Student: The target is rubrerythrin from Clostridia: MDSNNMMNTRDCLQRAWNNSMELVRDFEMYSKNIDDSKVSSTFKKMAEEQGMMAHNLRELFNQYDSQQK

The starting binder is a nanobody: QVQLVESGGGLVQAGDSLTLSCAASGRTSSIYTMGWFRQHPGKEREFVASIRLSDGSTYYADSVKGRFTISRDDVKNMVYLQMNSLKPEDTAVYYCAAILDDILILEPSLMDYWGQGTQVTVSS

Backbone model:
Amino acid sequence: MDSNNMMNTRDCLQRAWNNSMELVRDFEMYSKNIDDSKVSSTFKKMAEEQGMMAHNLRELFNQYDSQQK
Amino acid sequence: QVQLVESGGGLVQAGDSLTLSCAASGRTSSIYTMGWFRQHPGKEREFVASIRLSDGSTYYADSVKGRFTISRDDVKNMVYLQMNSLKPEDTAVYYCAAILDDILILEPSLMDYWGQGTQVTVSS
Repeated sequence: MDSNNMMNTRDCLQRAWNNSMELVRDFEMYSKNIDDSKVSSTFKKMAEEQGMMAHNLRELFNQYDSQQK
Repeated sequence: QVQLVESGGGLVQAGDSLTLSCAASGRTSSIYTMGWFRQHPGKEREFVASIRLSDGSTYYADSVKGRFTISRDDVKNMVYLQMNSLKPEDTAVYYCAAILDDILILEPSLMDYWGQGTQVTVSS
């Protein structure tokens, strides 16, 4: 993806949402598979926080997309 | 819209087993993850278990790990919670819930759809 291109608002929201979801999946995997309890619980917390960010981005994207139609 | 209907709750004795069912209907193809929450008297809803519908991955609250098993039947659009070795502390209203994001570690604020709940009472 070319970072020099001007992204419209919809594309920014979609990209941010997709990237946030990738982090959620990674943090969940790390939390589930890591044996060190402090590190595992830290990733569990990070997954929860990242999930909330992804949810907010989805809601904002949906609101923006419905207004454009 | 998605509708979720729980069933299978009731009164049991400590040590008993019980299976809860959740039937999903409507636009179910948009659901990524389903889960169970419970609400103890006077408390907030707390997470119990979740299952990702795409690959069957599961996640459990520490308080139920080893005793409860979440499973699914994709043909019937059903999710089950097998509860073994029930304790009086498991007494609660149990809710089925669904989310439209691909998230396995769930919190109540993330859920897009809720069932109406089914009462489970475990007597000593």

Where do they meet?

Tutor: On a helical face of the target. Numbering runs sequentially along each chain, not by an antibody scheme. The binder's CDR3 covers target Met21, Val24, Gly51 and Met52 and hydrogen-bonds through its backbone to target Glu28, while CDR2 reaches target Lys32 and Lys44. Salt bridges join binder Arg52 to target Glu28, and binder Asp101 and Asp112 to target Arg58. All structures and binding outcomes here are computed, not measured.

Student: Binder Thr58 makes a backbone hydrogen bond to target Lys32, and binder Ile105 lies against target Glu28 and Glu48. Tell me whether T58E+I105H gains or loses affinity.

Tutor: It loses predicted affinity. No reliable pose emerges, and neither mutation can be blamed alone.

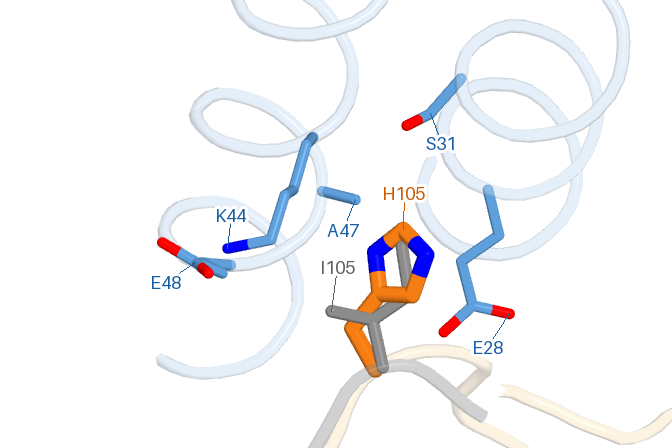
I105H overlaid on the earlier pose near target Glu28 and Glu48, with the old side chain gray, the new one orange and target residues blue. Here and below, any dashes link polar atoms that lie close in one sampled model; some don't hold up in repeat predictions, and the text doesn't count them.

Student: Binder Asp101 touches target Met21 and Arg58, binder Ile103 covers target Met21, Val24 and Gly51, and binder Leu104 has a backbone bond to target Glu28. Would binding be better or worse after D101Y+I103L+L104D?

Tutor: Worse, the prediction suggests, with the placement uncertain. Removing a salt bridge and putting an acid beside target Glu28 could both hurt.

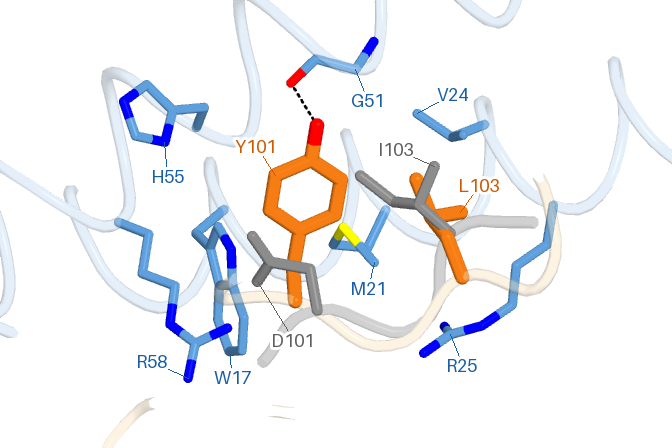
D101Y and I103L near target Met21, Val24 and Arg58.

Student: Binder Asp112 pairs with target Arg58 but sits near the like charge of target Glu59. Does binding get worse or better with D112Y?

Tutor: Most likely worse, as modelled. The new contacts are unresolved, but the salt bridge may be worth more than relief from repulsion.

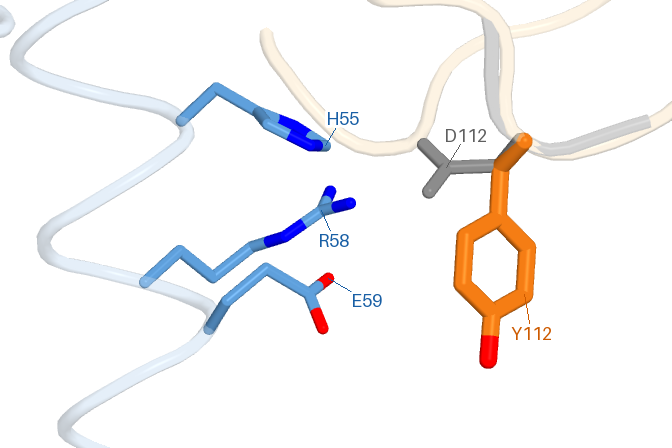
D112Y overlaid on the earlier pose, with target His55, Arg58 and Glu59.

Student: Binder Ser109 grazes target His55, and binder Leu110 rests on target Met52 and His55. Does S109Y+L110Y gain or lose affinity?

Tutor: It is predicted to lose affinity and has no settled pose. Adjacent aromatic rings may be too bulky here.

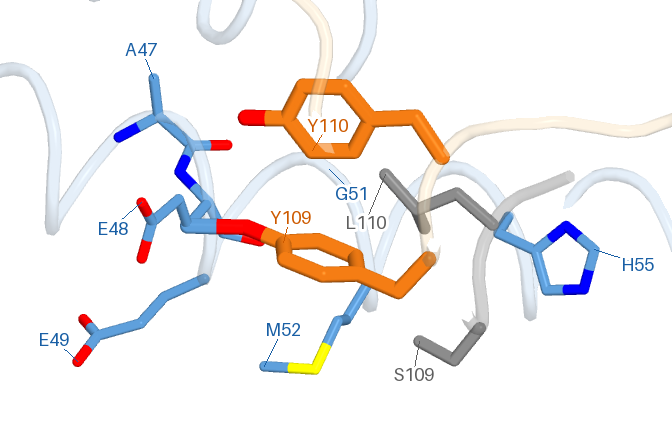
S109Y+L110Y near target Glu48, Met52 and His55.

Student: Binder Leu104 holds target Glu28 through its backbone. Would binding be better or worse after L104N?

Tutor: Worse in the model, which cannot place this mutant reliably. Asparagine could offer the same backbone bond, so the side chain probably matters too, perhaps by shaping the loop.

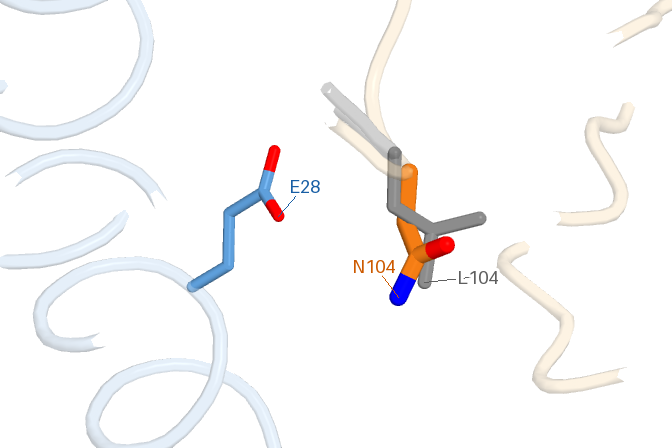
L104N overlaid on the earlier pose beside target Glu28.

Student: S57N+L104V changes that leucine along with binder Ser57, which brushes target Lys32. Does binding get worse or better?

Tutor: Predicted binding gets worse, and there are no trustworthy contacts to explain why. The starting design remains the current lead.

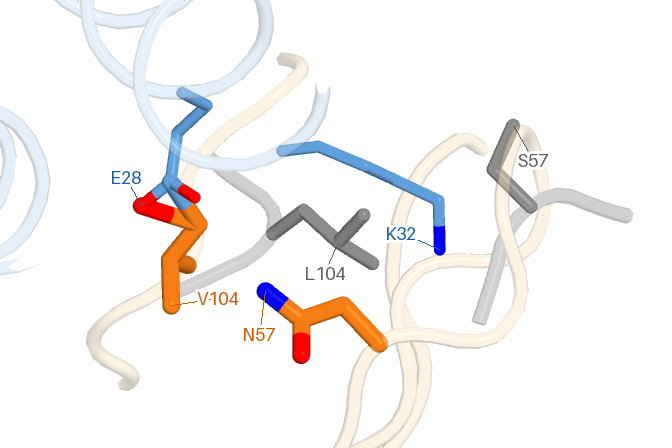
S57N+L104V with target Glu28 and Lys32.

Student: Binder Thr58 offers target Lys32 only a backbone hydrogen bond. Tell me whether T58W gains or loses affinity.

Tutor: It gains predicted affinity and becomes the current lead. Binder Trp58 keeps the bond and adds packing against that lysine, plausibly because a broad ring suits its long hydrocarbon stem. Elsewhere, binder Glu107 loses its packing against target Glu48.

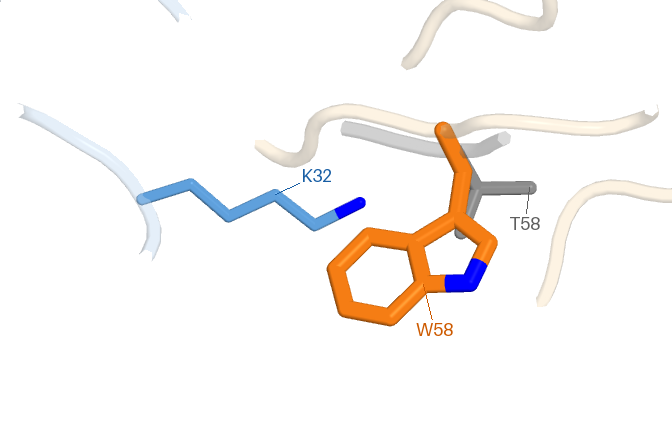
T58W beside target Lys32.

Student: In this lead, binder Asp101 leans on target Arg58 and forms a salt bridge with it. Would binding be better or worse after D101Q?

Tutor: Far worse, by the prediction, with no dependable pose. Glutamine is neutral and longer, so the lost charge pairing is a likely cause, possibly with poorer fit.

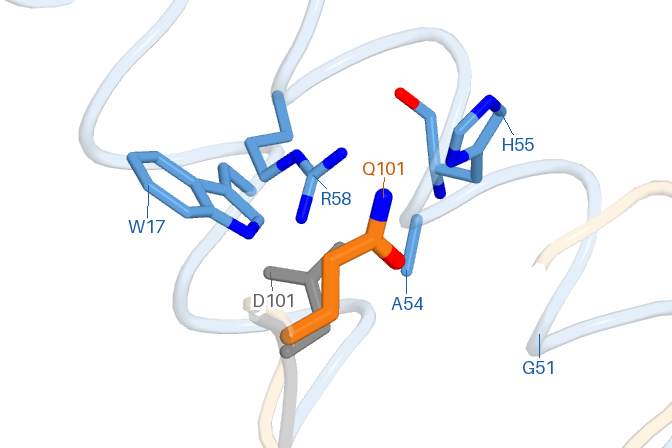
D101Q overlaid on the earlier pose near target Trp17, His55 and Arg58.

Student: Binder Tyr59 lies against target Lys44. Does binding get worse or better with Y59L?

Tutor: It is expected to get worse. The arrangement is uncertain, but leucine may lack the flat surface that a ring offers the lysine.

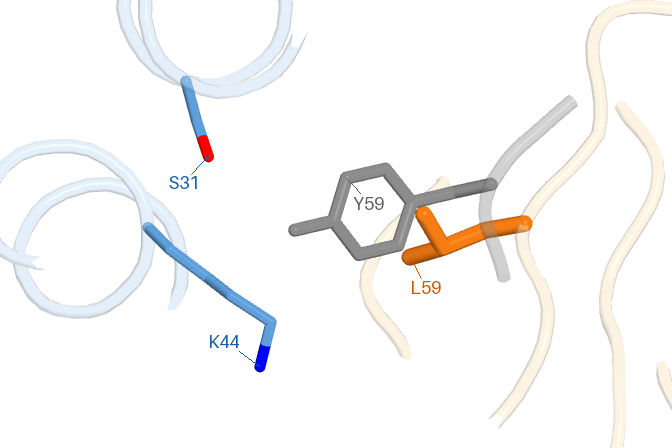
Y59L with target Ser31 and Lys44.

Student: Y59F+L104I changes that same tyrosine and binder Leu104, with its backbone bond to target Glu28. Does it gain or lose affinity?

Tutor: It gains computed affinity, and both mutations join the current lead. Binder Phe59 contacts target Lys32 as well as Lys44, while binder Ile104 keeps the backbone bond and now packs against target Glu28. Either added contact could contribute.

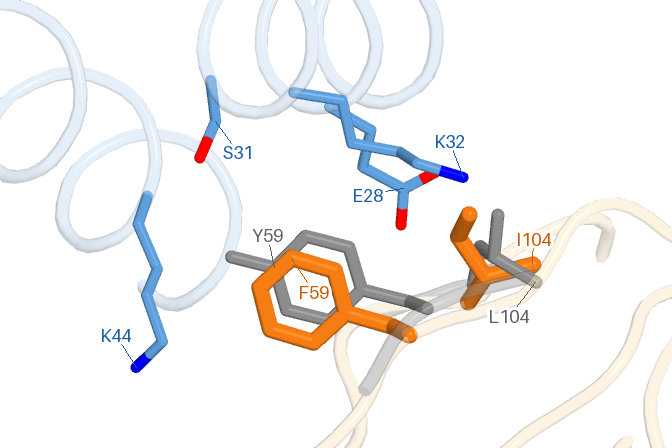
Y59F+L104I with target Glu28, Lys32 and Lys44.

Student: With binder Ile104 both bonding to and touching target Glu28, would binding be better or worse after the reversal I104L?

Tutor: Worse, as modelled. The backbone bond survives but the packing goes, so isoleucine contributes in its own right. Its branch near the backbone may supply the fit, although similarly branched valine loses out when paired with S57N.

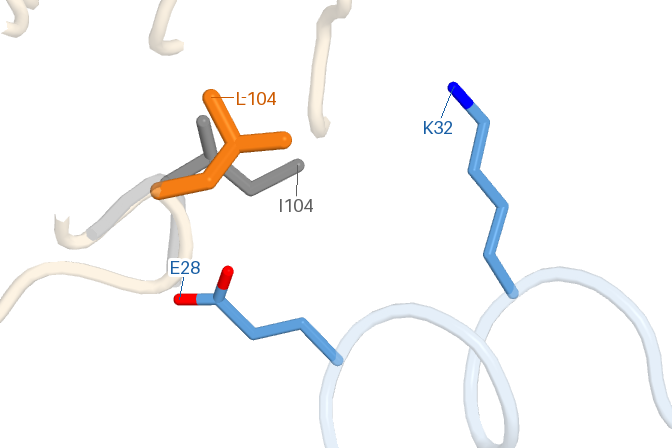
I104L near target Glu28 and Lys32.

Student: Binder Glu107 now hardly reaches target Glu48. Can you tell me whether binding gets worse or better with E107I?

Tutor: Far worse is the prediction, and no clear pose remains. Removing an acid near another acid looks harmless, so the contacts do not explain this.

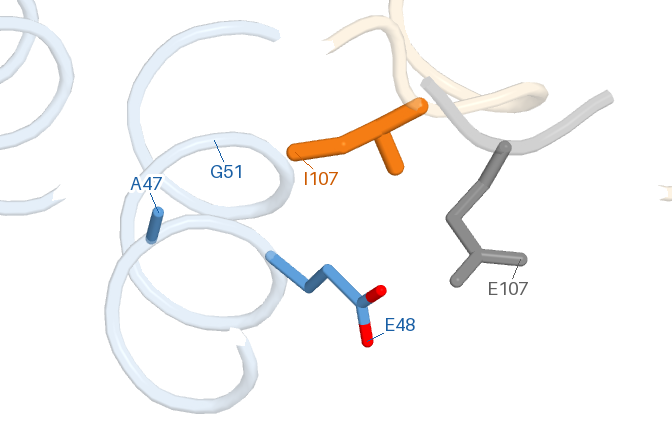
E107I near target Ala47, Glu48 and Gly51.

Student: Binder Ile103 sits on target Met21 and Val24, and binder Ile104 on target Glu28. Does I103F+I104L gain or lose affinity?

Tutor: It loses a great deal of predicted affinity and cannot be placed with confidence. I104L alone costs less, suggesting that phenylalanine adds harm, perhaps by crowding the hydrophobic patch.

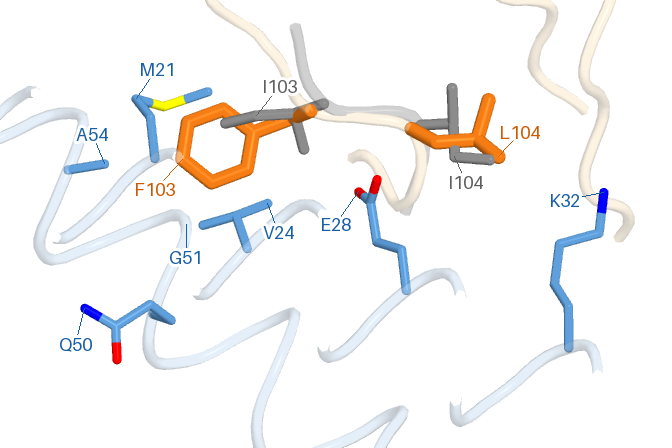
I103F+I104L overlaid on the earlier pose near target Met21, Val24 and Glu28.

Student: Binder Phe59 contacts target Lys32 and Lys44, binder Glu107 skims target Glu48, and binder Leu110 covers target Met52 and His55. Would binding be better or worse after F59W+E107T+L110I?

Tutor: Better in the prediction, making this the current lead. Binder Trp59 keeps both lysines and adds target Ser31, binder Thr107 packs against target Glu48, and binder Ile110 retains its neighbours while gaining a backbone hydrogen bond to target His55. A broader ring, a small neutral polar residue by the acid and the new bond may all help, but this mutant cannot separate them.

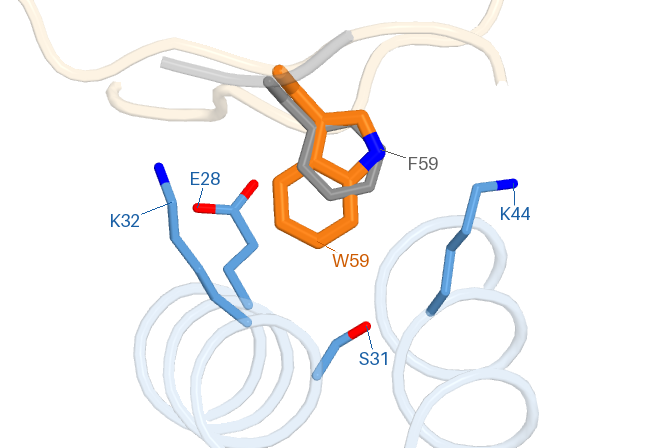
F59W with target Ser31, Lys32 and Lys44.

Student: Binder Ile105 now touches target Glu28, Lys44, Ala47 and Glu48, with a backbone bond to that Glu28. Does binding get worse or better with I105N?

Tutor: Most likely worse, as computed. Binder Asn105 keeps the bond and both glutamate contacts, and adds a hydrogen bond to the backbone of target Lys44, but stops packing against target Lys44 and Ala47. The polar bond apparently fails to repay the lost nonpolar contact.

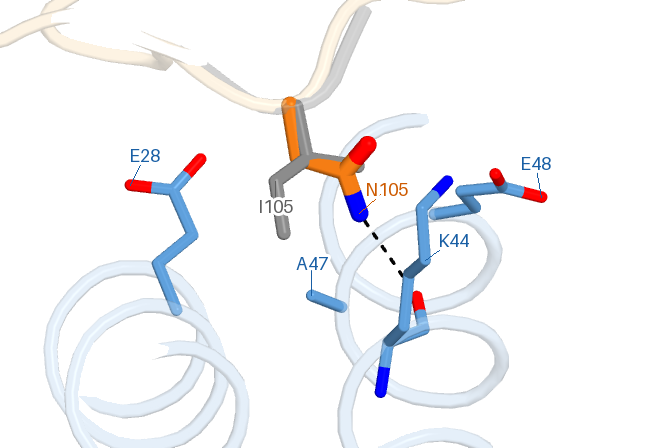
I105N among target Glu28, Lys44, Ala47 and Glu48.

Student: Binder Ile103 covers target Met21, Val24 and Gly51, while binder Ser109 only brushes target Met52 and His55. Tell me whether I103R+S109Q gains or loses affinity.

Tutor: Predicted affinity falls sharply, leaving no credible pose. I suspect the long, charged arginine on a nonpolar patch, though the glutamine may share the blame.

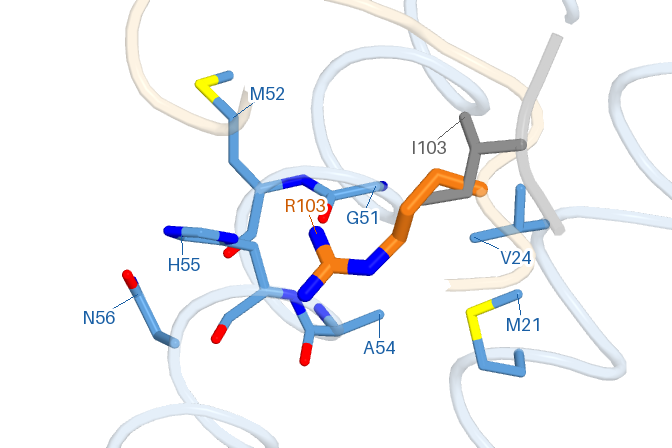
I103R overlaid on the earlier pose near target Met21, Val24 and Gly51.

Student: Binder Ile110 rests on target Met52 and His55, with a backbone bond to the histidine. Would binding be better or worse after I110L?

Tutor: Worse, according to the model. Leucine keeps the packing and even adds target Gly51, but the hydrogen bond disappears. Isoleucine may position the backbone for that bond.

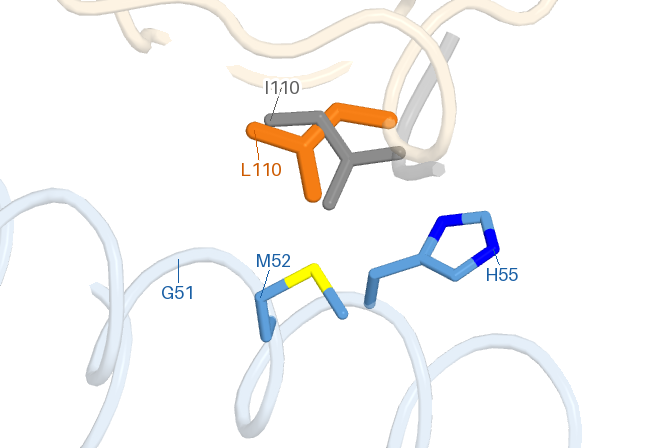
I110L with target Gly51, Met52 and His55.

Student: Which design comes out best overall?

Tutor: The one carrying T58W+Y59W+L104I+E107T+L110I. It is predicted to bind far better than the start, with moderate confidence in its interface. Its sequence is: QVQLVESGGGLVQAGDSLTLSCAASGRTSSIYTMGWFRQHPGKEREFVASIRLSDGSWWYADSVKGRFTISRDDVKNMVYLQMNSLKPEDTAVYYCAAILDDIIILTPSIMDYWGQGTQVTVSS

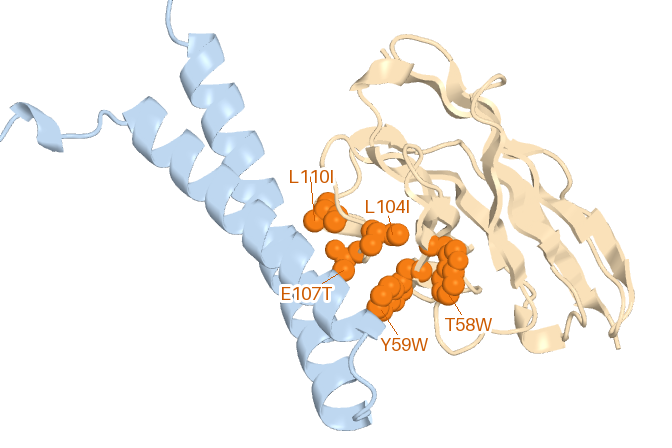
The final complex, with the target pale blue, the binder pale orange and side chains that differ from the start as orange spheres.

Student: What does this target want from a binder?

Tutor: The predictions favor broad aromatic rings at binder positions 58 and 59, against target Lys32 and Lys44. In CDR3 they favor isoleucine at 103 over target Met21 and Val24, at 104 and 105 around target Glu28, and at 110 against target Met52 and His55, with the backbone hydrogen bonds intact. Threonine is accommodated at binder 107, though its own contribution is unknown.

They also favor keeping binder Asp101 and Asp112 paired with target Arg58. Binder Arg52 retains its bridge to target Glu28, but no mutant tests it. Avoid neutralizing those aspartates, putting polar side chains at binder 104 or 105, or using isoleucine at 107, and be wary of bulk or charge at 103. Shape appears to matter alongside hydrophobicity, since even leucine in place of isoleucine at binder 104 or 110 weakens predicted binding.